Designing a helical minibinder against OpuAA

The surface this minibinder covers is a short stretch of helix and loop on OpuAA, the glycine betaine transport ATP-binding protein from a Clostridiales bacterium. Methionine, valine, leucine and alanine side chains form a greasy patch there, with an aspartate, an arginine and a histidine alongside. None of the designs here has been made or tested, and both the structures and the effects on binding are predictions.

The target sequence, which may be a single domain of the protein: MHNGRIIQSGTPEEMSTNPADDYVRNFIEGADMSMVLRVKHVMFTPHCIVREHVSPASAVMEMRENQVSSAYAVGDDMKLMGVITLDDAIKARQEKLPLFSVITKNIPVTGEEVLIKDIIQKAAEARLPIAVVGDRGKLKGIVSRASVLSSLA

The starting binder, 87 residues long: MSLSKKEIREKIKKKAQKELKKVHKKFEKKKKKGGSKKELKKIVEEGLKITEKYVDLSFEHPDIFGLSDVKELFRLEIESMIKYLKQ

Here is the predicted structure of the unmutated complex.
């Protein structure tokens, strides 16, 4: 029997998509609360939301006031339309473009009823928080790598 | 006359543990009779459904029955069954 400790070679903050990550996920799925906690239990309110009529200048101001680099763009009834980055909002202001013409639409999305065990890998890999959508695509909240991991502690 | 929050919490904990112990006993009986991993997994799923019910309750009434109570019940009654199936 080997008495030495196995030292993890990566940093805790920088999980990657490799076989070791799948192995860690399987341990979590086998014997922890990720088997009974759902996204709705760990999601939280988006820090910054903008609507279609908001000017690029107002969107820049809001993101700076909230100290964030992006905002969720929502339409009627809170329907998620995508994300607007601070950089793109600044560009839209300079070029006098409509705010929603600079939406990034390809963003990570999940549902309220998804089990935490089924989202751990996606949360670990996501550069941005994952948007949580409900019925008819309404933005209900967001989840982050940190919020998922803290729910298991 | 109403029960205190502490008395309500203890009643919920006892009910939850009784439900989960019944599942745990069912699991142990099936295991002793040589039940397949598929059969044992179905019994664990019954326990997970019960646990999820109490997770929801803990988020609905956190001042009475907390997620920490559910975590303890999971550790006591569910964890060993899952670890057995992982072998």

At the start, the binder's second helix lies against target V36, R38 and H41, while its third covers A31, D32, M33, M35 and L37. Each mutant is built on the working design, meaning the best one so far, and judged against it.

The first mutant combines T51M and D56N in the second helix, where T51 rests on target V36 and D56 hydrogen-bonds to target H41. The modelled interaction gets weaker. N56 keeps the hydrogen bond, but M51 only grazes V36. The cost could lie in poorer packing or in the lost negative charge.

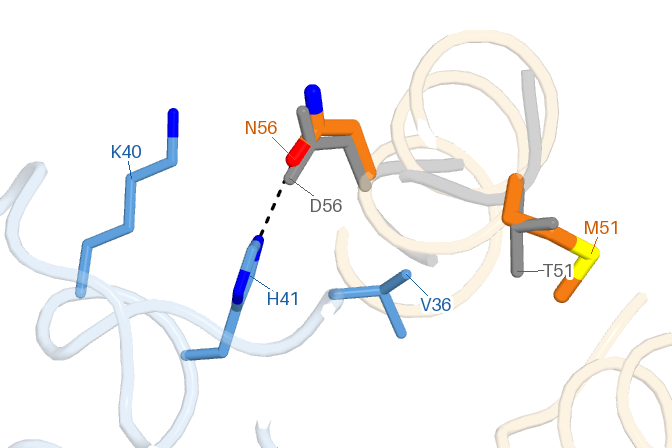
T51M and D56N near target V36, K40 and H41, with old side chains in gray, new ones in orange and target residues in blue. Dashes in these pictures mark polar contacts in a single prediction; the description keeps to bonds found in a majority of the models.

I82Y changes a third-helix isoleucine that sits against target A31 and M35. The modelled interface deteriorates. Tyrosine reaches the same residues, but binder V70 loses touch with target M33, which suggests that making room for the ring disturbs packing further along the helix.

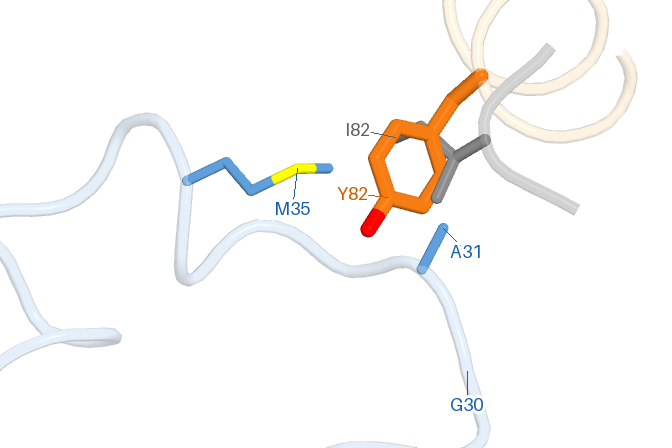
I82Y beside target G30, A31 and M35.

Next come L48V and E79A. Binder L48 leans on target V36, while E79 just brushes target A31. The result is a weaker modelled interaction. V48 makes only glancing contact with target M35 and V36, and A79 has no stable partner. Binder V55 picks up target L37, but V70 and F74 let go of target M33 and A31, respectively. The shorter side chains may leave the surface less well filled.

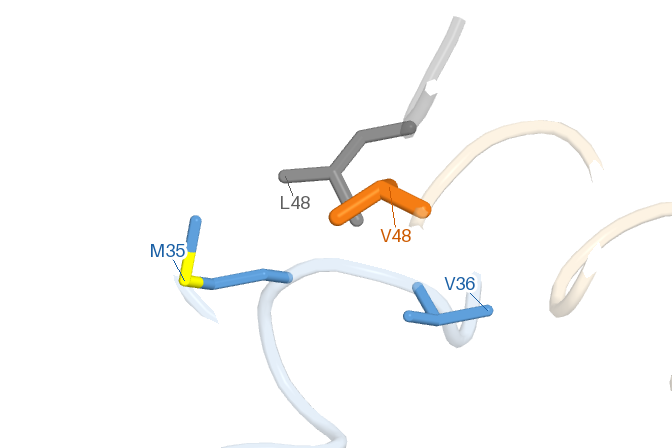
L48V with target M35 and V36.

E52T and F59L alter the second helix, where E52 forms a salt bridge with target R38 and F59 lies against target H41. The modelled interface deteriorates sharply, and the binder can no longer be placed on the target with confidence. Either the missing salt bridge or the missing ring could contribute.

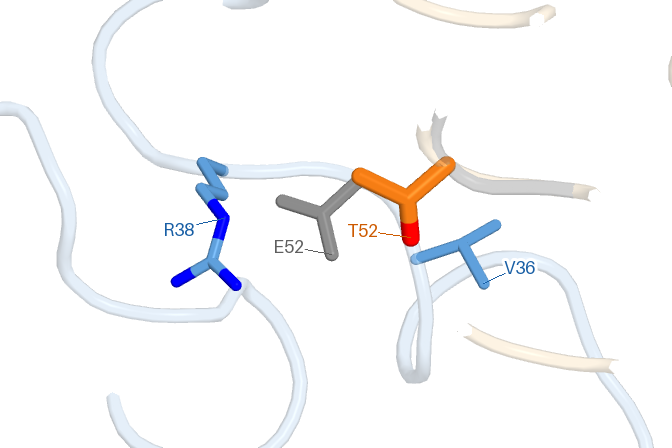
E52T near target V36 and R38.

K71W replaces a third-helix lysine that lies along target M33 and hydrogen-bonds to the backbone of target A153. The modelled interaction weakens, so the starting sequence remains the working design. No reliable binding position emerges, but a rigid indole is plausibly a poor substitute for a flexible chain with a polar tip.

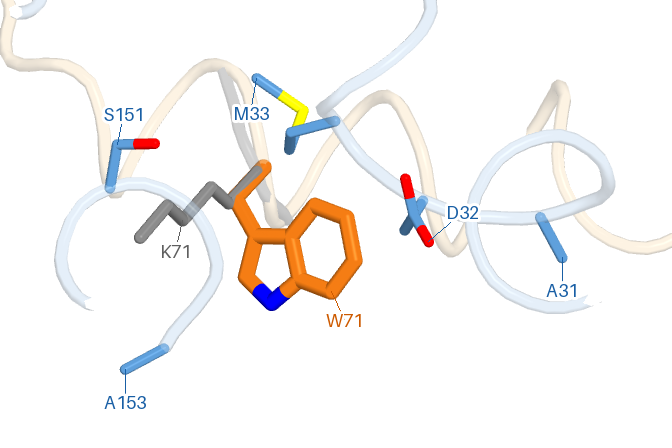
K71W among target A31, D32, M33, S151 and A153.

E52R reverses the charge of the binder glutamate paired with target R38. The modelled interaction gets stronger, and the mutation joins the working design. R52 hydrogen-bonds to the backbone of target M35 and rests against V36 and L115. Elsewhere, binder D56 gains a salt bridge to target K40, L48 reaches target M35, and F74 reaches target V36. Arginine can lay its long stem on hydrophobic groups while its tip finds a backbone carbonyl, and these gains apparently outweigh having the positive R38 close by.

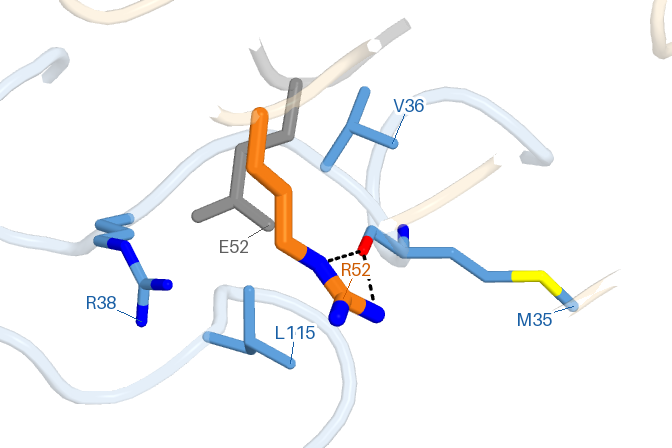
E52R with target M35, V36, R38 and L115.

K71R swaps one positive residue for another, at a lysine that now contacts only target M33. The modelled interface improves, and R71 is carried forward. It stays against M33 and hydrogen-bonds to the backbone at target S151 and A153, while binder K86 gains a bond to the backbone of target I28. The likely advantage is arginine's broad tip, which can donate hydrogen bonds in several directions.

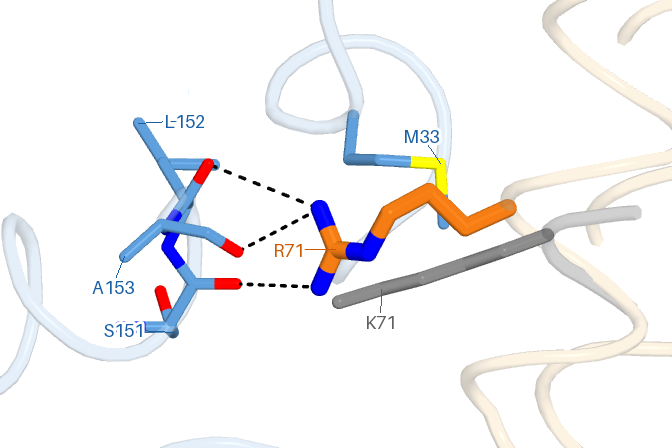
K71R beside target M33, S151, L152 and A153.

The next mutant carries R52H, R71F and F74I. Both arginines bond to the target's backbone, and F74 covers target A31, D32, M33 and V36. The modelled interaction becomes much weaker, with no dependable placement of the binder. Losing the arginines' reach and a broad aromatic contact at once is probably too much, though the blame cannot be divided.

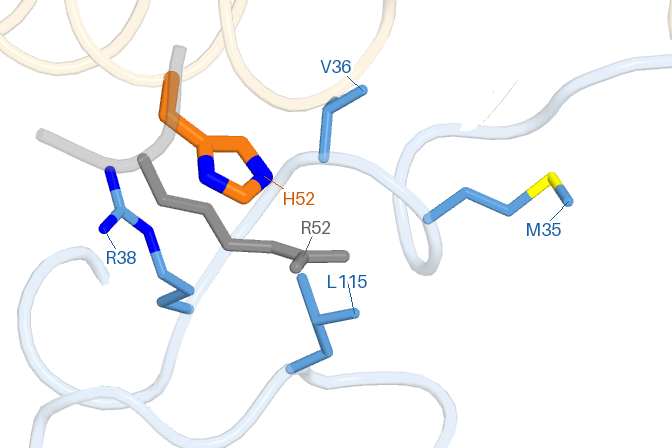
R52H near target M35, V36, R38 and L115.

M81L and I82E sit near the end of the third helix. M81 has no lasting contact with the target, and I82 touches target A31 and M35. Together they improve the modelled interface, and both are kept. The binder shifts, bringing L81 against target V24, F27 and I28, and E82 against I28. Binder K31 forms a salt bridge with target D21, binder K37 meets target Y23, and binder L40 meets target A20. The contacts from L48 to target M35 and from K86 to target I28 disappear. Covering this largely hydrophobic target helix probably explains the gain, but neither mutation can be credited alone.

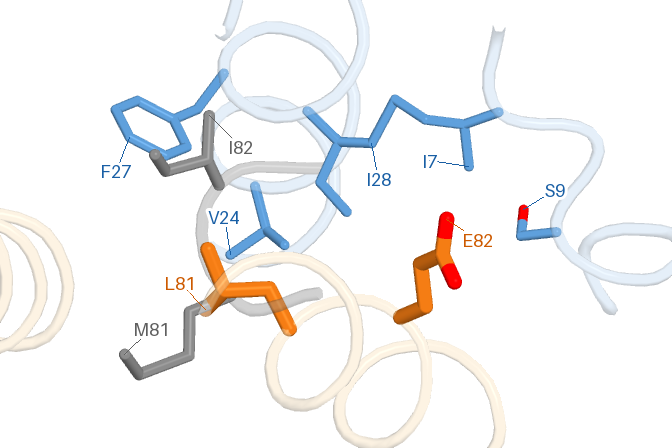
M81L and I82E with target I7, S9, V24, F27 and I28.

R71K puts lysine back where arginine now touches target M33 and bonds to the backbone of S151. The modelled interface deteriorates badly, and the working design keeps R71. The binder's position becomes uncertain, so any role for that hydrogen bond is only a guess.

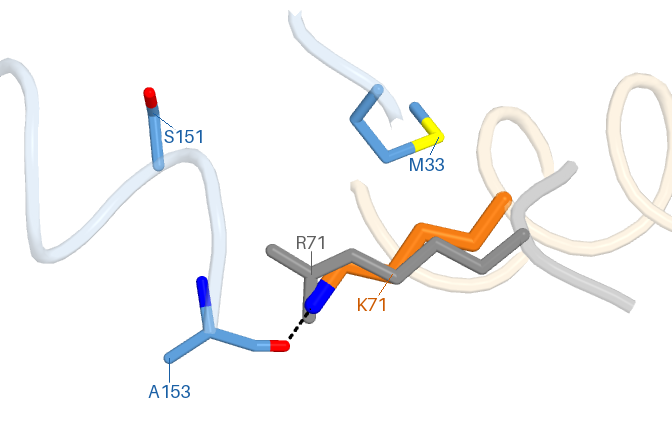
R71K beside target M33, S151 and A153.

Another mutant combines R71K with Q17E in the first helix and G66P in a loop. R71 has the contacts just described, and neither Q17 nor G66 steadily touches the target. This time the modelled interaction gets stronger, and all three mutations enter the working design. K71 lies on target M33 without the S151 bond, E17 and P66 make no steady contact, and binder L40 leaves target A20. The contacts do not explain the gain. Proline might stiffen the loop, or glutamate might favor the lysine-rich first helix. Whatever the cause, the same R71K mutation fares very differently in different company.

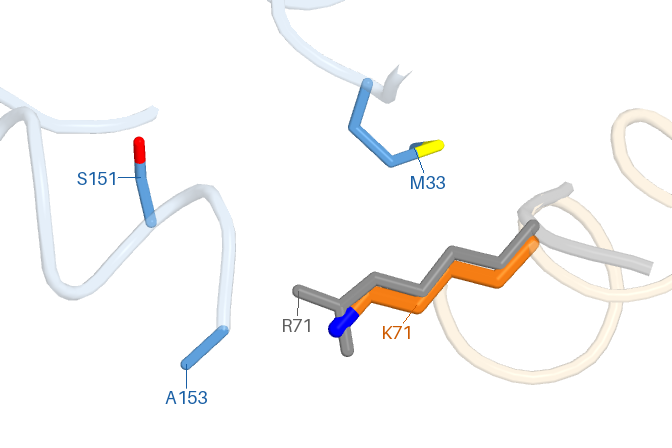
R71K, in the mutant that also carries Q17E and G66P, beside target M33, S151 and A153.

K41F changes a second-helix lysine that rests on target Y23. The modelled interaction comes out weaker. The new ring touches target Y23 and F27, but binder V44 loses Y23, and binder I78 and L81 both lose target F27. Phenylalanine seems to win its place by displacing neighbors that already fit.

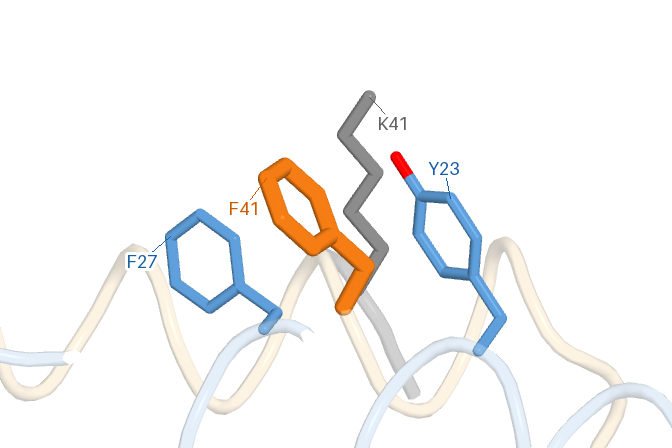
K41F with target Y23 and F27.

F27H, R52H and L67Y make one change in each helix. The binder's own F27 touches target V24, R52 engages target M35, V36 and L115, and L67 sits on target L37. A large deterioration of the modelled interface follows, leaving no trustworthy arrangement to inspect. Histidine may be too short to do the job of R52, although making two hydrophobic contacts more polar could matter as much.

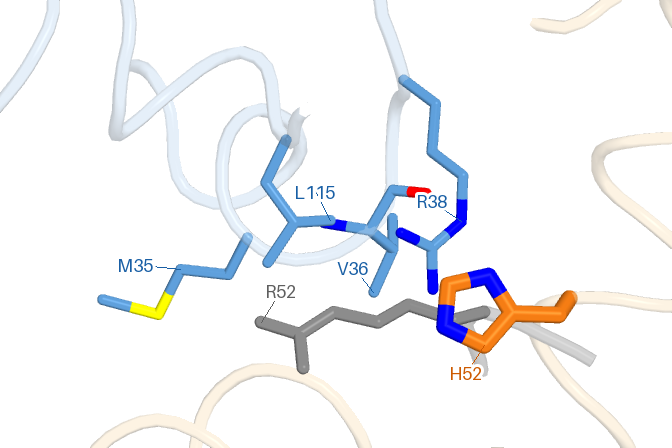
R52H, in the mutant that also carries F27H and L67Y, near target M35, V36, R38 and L115.

D56K reverses the charge of the aspartate that pairs with target K40 and hydrogen-bonds to H41. The modelled interaction gets far weaker, and the binder finds no convincing position. This single mutation suggests a simple reading: lysine removes the salt bridge and sets a positive charge against K40.

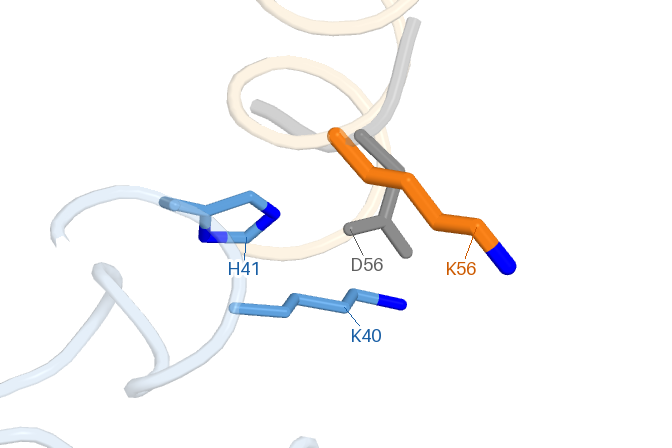
D56K beside target K40 and H41.

V55I and F59Y each enlarge a second-helix side chain a little. V55 contacts target V36 and H41, and F59 contacts target L37 and H41. The modelled interface deteriorates. I55 adds L37 to its contacts, while Y59 loses it and keeps only H41. This corner may have little room for extra bulk or a hydroxyl group.

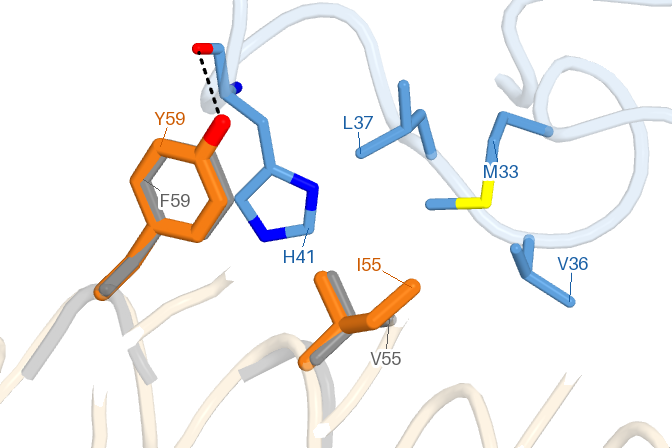
V55I and F59Y among target M33, V36, L37 and H41.

F74K replaces the third-helix ring that now spans target D32, M33, M35 and V36. It leaves the modelled interaction much weaker. Lysine touches only target A31 and M33, and binder I78 loses target F27, although L48 regains target M35. A thin, charged side chain presumably cannot cover this greasy patch as a flat ring does.

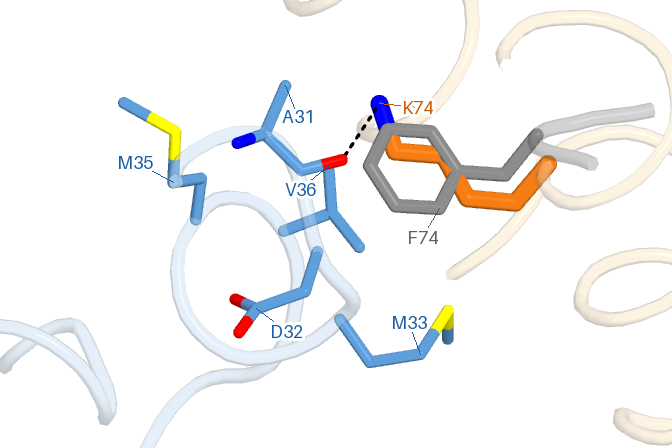
F74K with target A31, D32, M33, M35 and V36.

V55Q and F59A change the binder pair that covers target V36, L37 and H41. The modelled interface deteriorates severely, and where the binder sits is no longer clear. A polar glutamine and a tiny alanine probably strip away much of the hydrophobic cover on this part of the target.

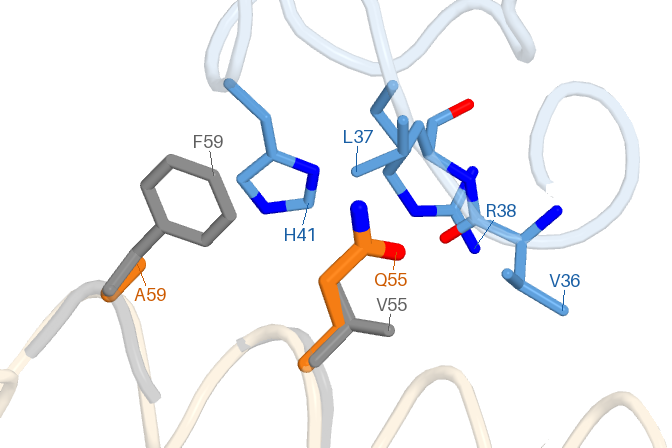
V55Q and F59A near target V36, L37, R38 and H41.

The best design overall is the working design reached with Q17E, G66P and R71K. It differs from the start by Q17E, E52R, G66P, M81L and I82E, with position 71 back at lysine. Its modelled interaction is far stronger than the starting binder's, and its interface is predicted with confidence.

Its sequence: MSLSKKEIREKIKKKAEKELKKVHKKFEKKKKKGGSKKELKKIVEEGLKITRKYVDLSFEHPDIFPLSDVKELFRLEIESLEKYLKQ

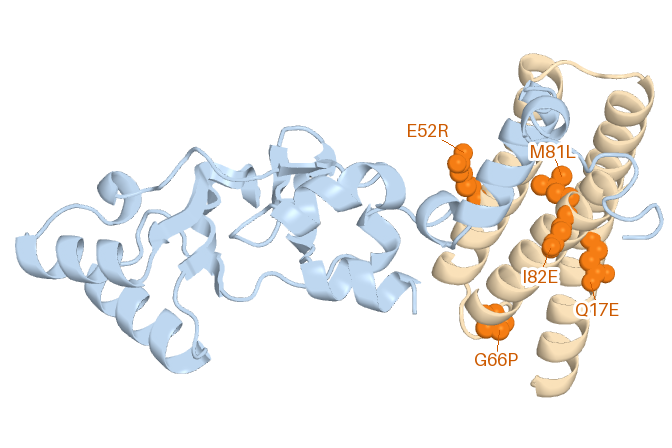
The whole final complex, with the target in pale blue, the binder in pale orange and the side chains that differ from the start as orange spheres.

The predictions favor a binder that covers two neighboring hydrophobic areas of OpuAA. Around target M33 to L37 and H41, that means an aromatic ring at binder position 74, supported by T51, V55, F59 and L67. On the target helix bearing Y23, V24, F27 and I28, it means nonpolar side chains at binder positions 27, 44, 48, 78, 81 and 85, with K37, K41 and E82 packing alongside.

Among polar contacts, the predictions favor an arginine at binder position 52 that reaches the backbone of target M35, and an aspartate at 56 facing target K40 and H41. Binder K31 adds a salt bridge to target D21. Position 71 suits a long positive side chain against target M33, with the choice of lysine or arginine depending on the rest of the sequence. The changes predicted to be worth avoiding are lysine at binder position 56 or 74, bulky rings at 41, 71 or 82, and resizing the pair at 55 and 59.